Designing a helical minibinder against HmoA

A tyrosine sits on one of the helices of our target, offering a binder a broad aromatic ring to lean against. Nearby are small alanines and several arginines. The target is HmoA, a heme-degrading monooxygenase from Actinomycetes, and our minibinder meets it with two helices. All the structures and outcomes here are computed, and none is measured in the laboratory.

The target sequence is: MITLVNKVTVTGDLAEFERAHSAVAEFMRVQPGARRFQLLRSAEDPTVFVEVAEWESRDHHARALAAPGFYERAGVMRSLAEFERAMYDVVRTEEPSSGA

Our starting binder is: MTEEEKLKEKVDDALGKIHKKLHRVRERVEASGVGAAAELQAELDEVQEALVAILAEAYESDADFEKVYAKVMKTEKQFEAVHEKFKAAQ

A model of the two together, with the target as the first chain:
């Protein structure tokens, strides 16, 4: 299991970025080895997002990037924002005790 | 823009171009009915695996983008050789 963390600073139209990101996420979530994807928006700066994407392996992620149609979709998204990415291993997951 | 940032953009652009052409040529080979189609598909698979390896390397935190770019250019030449072989077989 590997986690991609991608800090995104939107430089173009925000609504257009959200649609473009949704198209990429829809494409990627059906690729072999895709797990949970989350898009977080900064509470302080509405143009700043963090994408957290879980993959079974680095190889699965690389194959998804190489899949037909990825680069066309990603190109639209890349034109609207700047990206800083890194790969992480999960060290620990802590579940809350039950209830509210 | 830094020299490293310019290099990353060159890598991304070259990868995107090879990627699009590869999948288009794969479709054309499949539809073509040429006698060499199976051999051409196997050669395109080798190009695909080279691209997968490059993409995995490019996402490493310590990636050397000069070395990555050199691998992209080598893979582009490999792809073009297969593409020319397909053109000749039609």
């Amino acid at each position: 299991m590997i986690t991609l963390v991608n800090k995104v600073t939107v430089t173009g139209d925000l609504a257009e970025f959200e649609r473009a990101h949704s198209a990429v996420a829809e494409f990627m979530r059906v690729q072999p080895g895709a797990r949970r994807f989350q898009l977080l928006r900064s509470a302080e700066d509405p143009t700043v997002f963090v994408e957290v994407a879980e993959w079974e392996s680095r190889d699965h992620h690389a194959r998804a990037l190489a899949a037909p149609g990825f680069y066309e979709r990603a190109g639209v998204m890349r034109s609207l924002a700047e990206f800083e990415r890194a790969m992480y291993d999960v060290v620990r997951t802590e579940e809350p005790s039950s209830g509210a | 823009m830094t020299e490293e940032e310019k290099l990353k953009e060159k890598v991304d652009d070259a990868l995107g171009k090879i990627h699009k052409k590869l999948h288009r040529v794969r479709e054309r080979v499949e539809a073509s009915g040429v006698g060499a189609a199976a051999e051409l598909q196997a050669e395109l698979d080798e190009v695909q695996e080279a691209l997968v390896a490059i993409l995995a390397e490019a996402y490493e935190s310590d990636a050397d983008f000069e070395k990555v770019y050199a691998k992209v250019m080598k893979t582009e030449k490999q792809f073009e050789a297969v593409h020319e072989k397909f053109k000749a077989a039609q």

We compare each mutant with the running best, which for now is this starting design.

We begin with Ala56 to Gln, on the binder's second helix, where the alanine just grazes target Ala62. The substitution is predicted to be neutral, so we leave it behind. Glutamine reaches target Arg58 and Ala62 and hydrogen bonds to Asp59. However, binder His19 loses its hydrogen bond to the backbone of target Ala67, and binder Val52 slips off Ala62. The gains and losses may simply cancel.

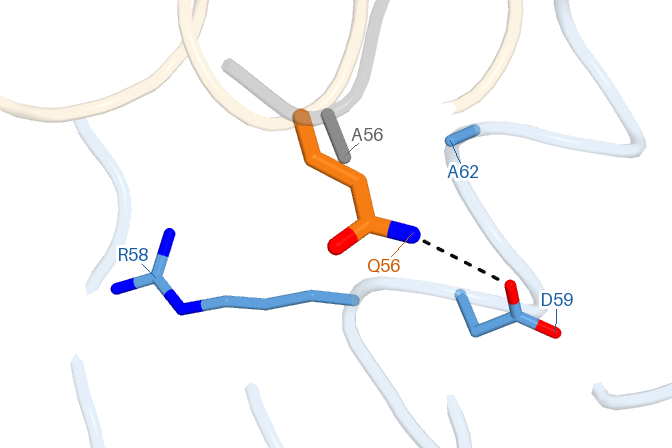
Ala56 to Gln beside target Arg58, Asp59 and Ala62, with the old side chain gray, the new one orange and target residues blue. Dashes in these pictures mark polar contacts in a single prediction; the description keeps to bonds found in a majority of the models.

On the same helix, we try Glu49 to Thr. The glutamate forms a salt bridge with target Arg63. The predicted effect is strongly negative, and the binder has no reliable placement on the target. Threonine removes the charge, but it also branches close to the backbone, which helices tolerate poorly. This mutant alone cannot separate those explanations.

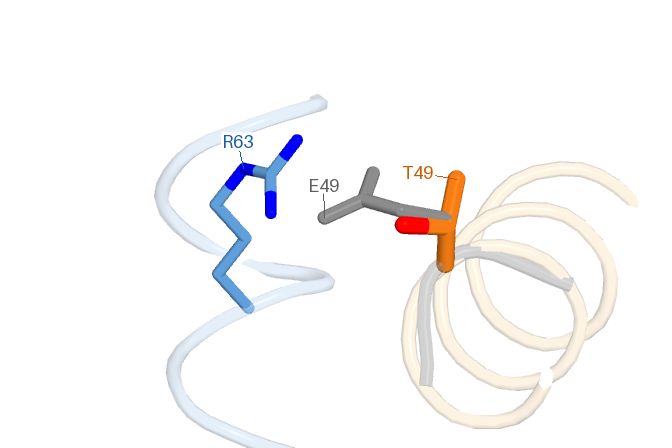
Glu49 to Thr, with target Arg63.

Over on the binder's first helix, we make Asp12 to Leu. The aspartate only brushes target Tyr71 and Arg78. This is predicted to be highly deleterious, leaving the binding mode uncertain. Such light contacts hardly explain it, although a negative charge may be useful near the target's arginines.

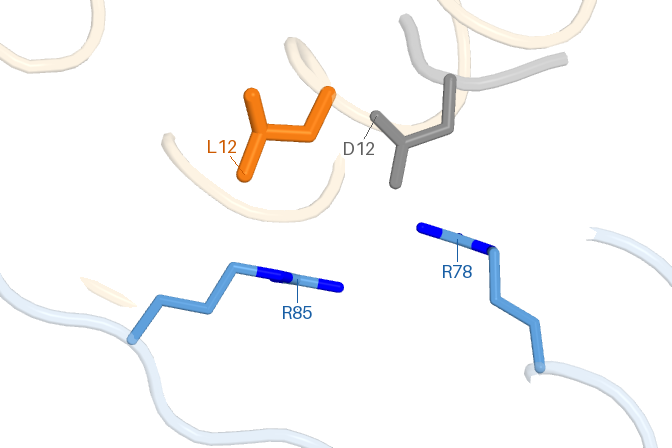
Asp12 to Leu, with target Arg78 and Arg85.

Next comes Tyr59 to Glu, on the second helix. This binder tyrosine lies against target Leu4, His61, Leu65, Arg85 and Met87, spanning both helix and strands. The predicted effect is large and negative, with no convincing complex. A small, charged side chain is probably a poor replacement for a ring covering so much greasy surface, even with an arginine nearby.

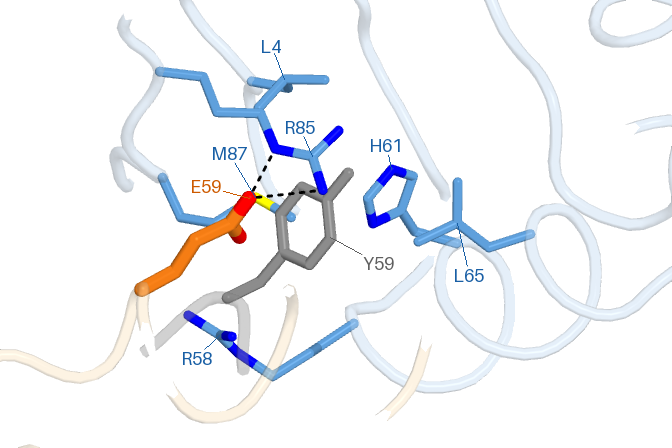
Tyr59 to Glu among target Leu4, Arg58, His61, Leu65, Arg85 and Met87.

Our next substitution is Val52 to Thr, also on the second helix, where valine rests against target Ala62 and Arg63. It is predicted to be very deleterious, and the docking becomes unreliable. Threonine has nearly the same shape, with a hydroxyl replacing a methyl, so the likely problem is a polar group in a snug nonpolar contact.

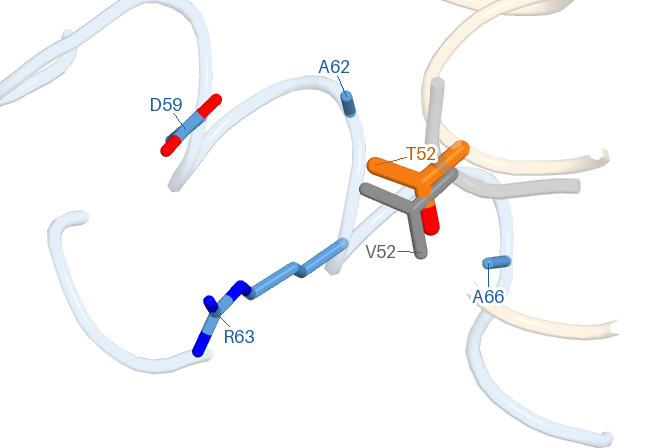
Val52 to Thr, with target Asp59, Ala62, Arg63 and Ala66.

We return to the binder aspartate that skims target Tyr71 and Arg78, with Asp12 to Ser. The predicted effect is sharply negative, and no arrangement can be trusted. Small, polar serine fares like greasy leucine, which points toward what both lack: the negative charge.

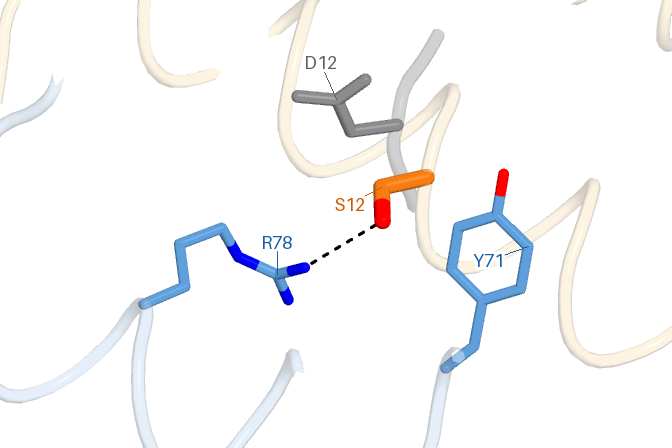
Asp12 to Ser, with target Tyr71 and Arg78.

One turn along the first helix, we try Leu15 to Phe. The leucine leans on target Tyr71. This mutant is predicted to be strongly deleterious, with no dependable position on the target. Aromatic rings can pair well, but the larger, stiffer phenylalanine may not fit here.

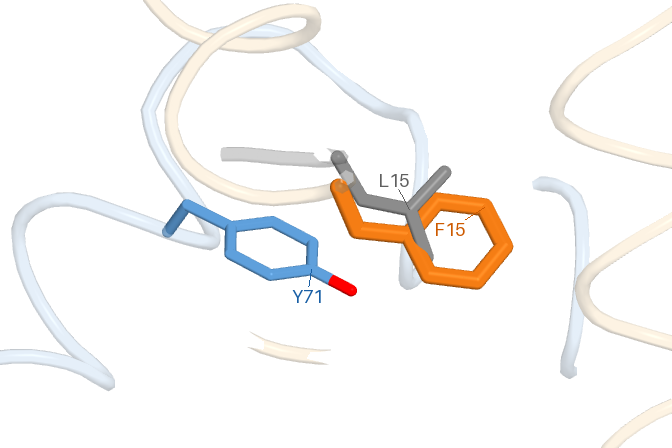
Leu15 to Phe, with target Tyr71.

Another turn along, we make His19 to Asn. The histidine sits against target Ala66, Ala67 and Tyr71 and hydrogen bonds to the backbone of both alanines. The predicted effect is strongly positive, and this mutant becomes the running best. Asparagine still touches Ala66 and Tyr71, but without those hydrogen bonds. Binder Lys20 gains contact with Tyr71, while binder Gln48 loses its hydrogen bond to the Ala66 backbone. Perhaps the smaller side chain lets the helix settle more comfortably. Notice that a design can improve while giving up hydrogen bonds.

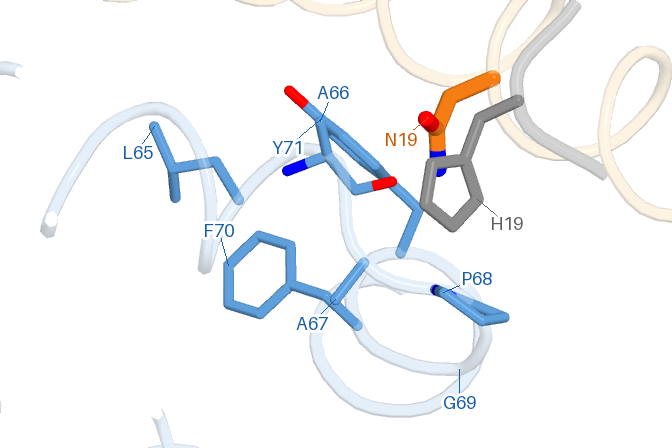
His19 to Asn beside the target stretch from Leu65 to Tyr71.

With that substitution carried forward, we try Asn19 to Trp, replacing the binder side chain that now meets target Ala66 and Tyr71. It is predicted to be highly deleterious, and the complex is no longer well defined. The bulky indole probably crowds a spot that suits something small.

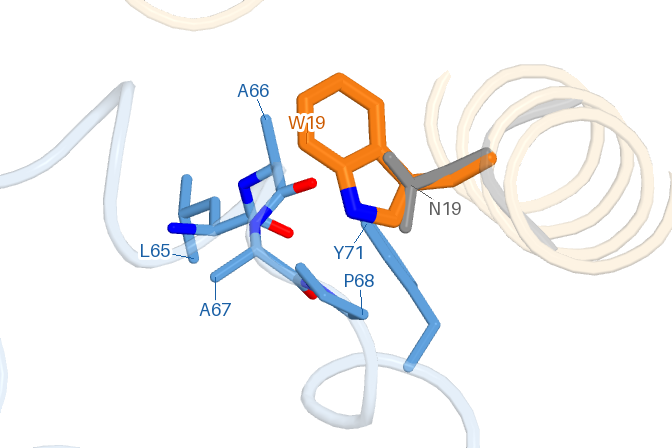
Asn19 to Trp, with target Leu65, Ala66, Ala67, Pro68 and Tyr71.

Now consider Asp12 to Pro. In the running best, this binder aspartate forms salt bridges with target Arg78 and Arg85. The predicted effect is heavily negative, with no credible binding mode. Like leucine and serine, proline removes the charge, and it may also distort the helix.

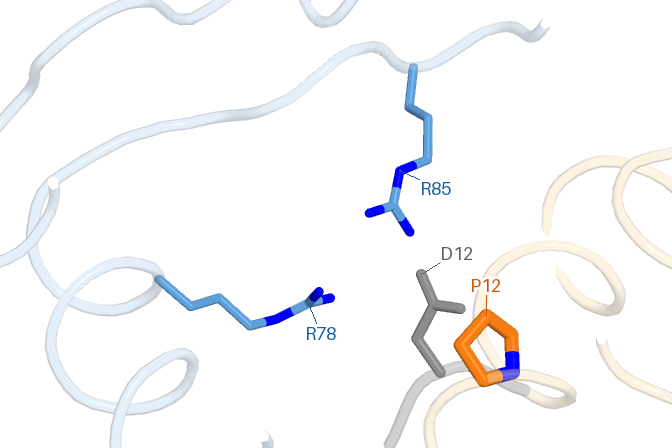
Asp12 to Pro, with target Arg78 and Arg85.

Back on the second helix, we make Glu49 to Asp, shortening the binder side chain that pairs with target Arg63. The substitution is predicted to be neutral, and we keep the running best. Aspartate only just reaches the arginine, so a full salt bridge seems unnecessary.

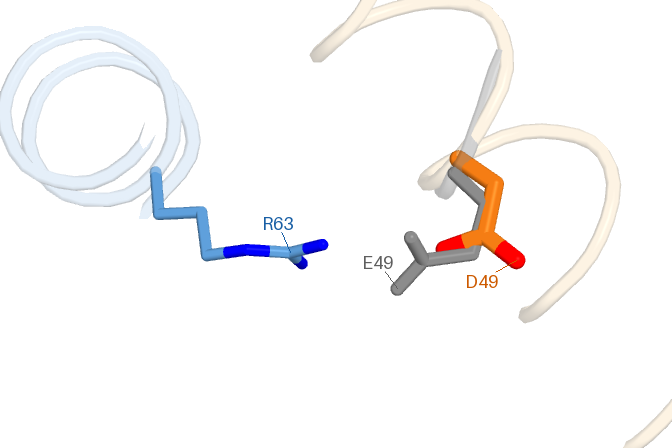
Glu49 to Asp, with target Arg63.

With Glu49 to Gln, that same partner of target Arg63 keeps its length and loses its charge. Here too the prediction is neutral, and glutamate stays. Glutamine makes no lasting contact with the target, so even the charge looks dispensable. Threonine's trouble may therefore come from its branched shape, or from being tested in the starting design, which still has His19.

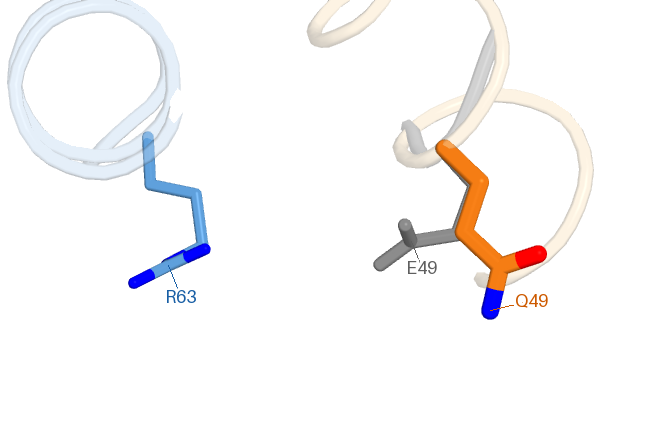
Glu49 to Gln, with target Arg63.

We turn to Asn19 to Tyr, at the binder position nestled against target Ala66 and Tyr71. The predicted effect is strongly negative. The new ring touches the same residues, but binder Lys20 loses contact with target Tyr71 and Glu72. Histidine, tryptophan and tyrosine all trail asparagine, which suggests that a ring here holds the helix away from its best fit.

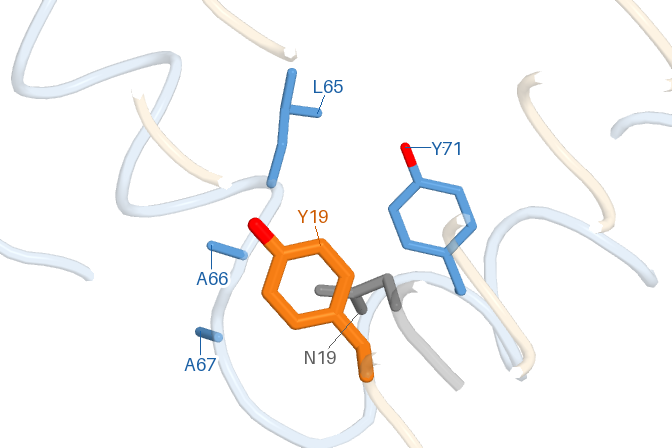
Asn19 to Tyr, with target Leu65, Ala66, Ala67 and Tyr71.

Then we have Val52 to Asp, where the binder's valine meets target Ala62 and Arg63. This is predicted to be very deleterious, and the binder's placement is again in doubt. The neighboring arginine apparently cannot compensate for putting a charge into this contact. As with threonine, polarity is the likely culprit.

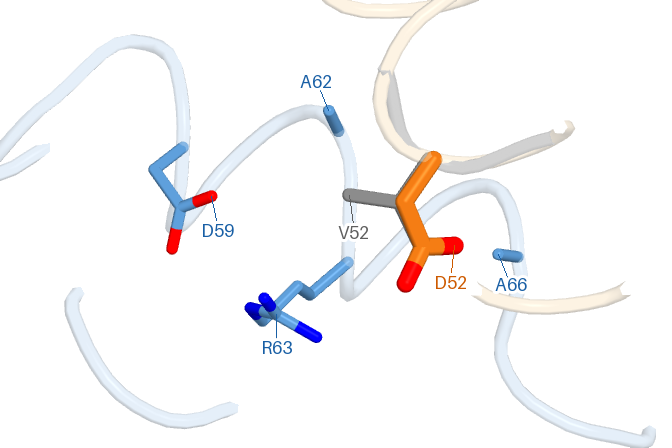
Val52 to Asp, with target Asp59, Ala62, Arg63 and Ala66.

On the first helix, we try His23 to Gln. The histidine hydrogen bonds to the backbone of target Ala66 and lies against Ala67 and Pro68 in the adjoining loop. The predicted effect is large and negative. Glutamine keeps only the Pro68 contact. Binder Gln48 regains its hydrogen bond to Ala66, but binder Lys20 comes away from target Tyr71 and Glu72. The histidine probably helps seat this end of the helix.

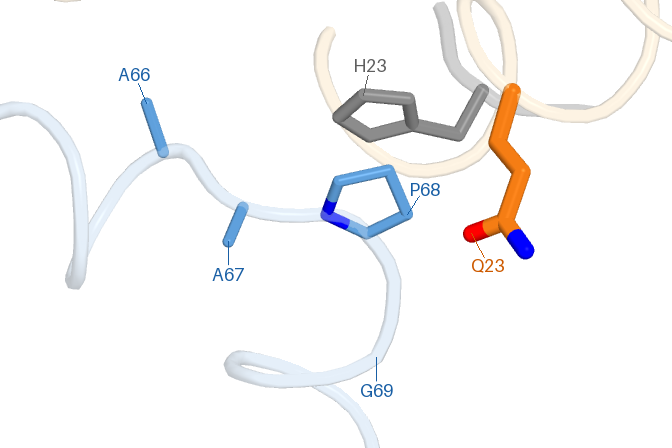
His23 to Gln, with target Ala66, Ala67, Pro68 and Gly69.

Near the beginning of that helix, we make Lys8 to Glu. The lysine has no persistent contact with the target. The substitution is predicted to be beneficial, though less so than His19 to Asn, and it joins the running best. Glutamate forms a salt bridge with target Arg85. Binder Asp12 loses its bridge to Arg78 but keeps the one to Arg85. Reversing the charge plausibly turns repulsion from this arginine patch into attraction.

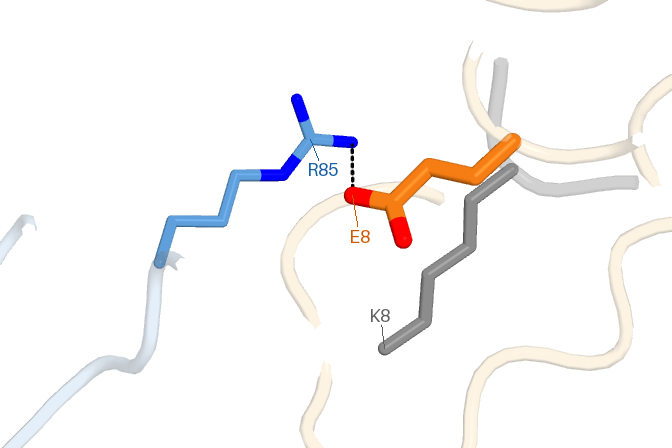
Lys8 to Glu, with target Arg85.

Our overall best therefore carries His19 to Asn and Lys8 to Glu. It is predicted to be far better than the start, with a confidently modelled interface.

Its sequence is: MTEEEKLEEKVDDALGKINKKLHRVRERVEASGVGAAAELQAELDEVQEALVAILAEAYESDADFEKVYAKVMKTEKQFEAVHEKFKAAQ

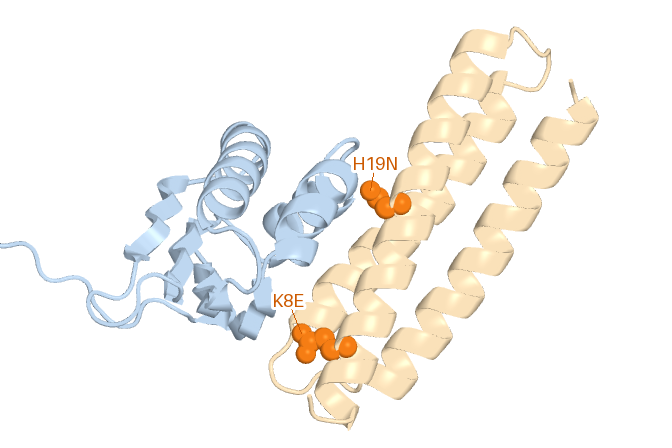
The final complex, with the target pale blue, the binder pale orange and side chains that differ from the start as orange spheres.

So what does this target want? On the binder's first helix, the predictions favor acidic side chains at positions 8 and 12, facing target Arg85. They favor a compact asparagine at 19 against target Ala66 and Tyr71, and histidine at 23 to grip the Ala66 backbone and the loop beyond. Binder Lys20 rests on target Tyr71 and Glu72, although we never vary it.

On the second helix, they favor nonpolar valine at 52 against target Ala62 and Arg63, and tyrosine at 59 over the patch around target Leu4, Leu65 and Met87. Binder Leu55, also untested, packs between them. Position 49 accepts glutamate, aspartate or glutamine. The predictions argue against removing the acid at 12, placing phenylalanine at 15 or a ring at 19, and introducing glutamine at 23, threonine at 49, polar side chains at 52 or glutamate at 59.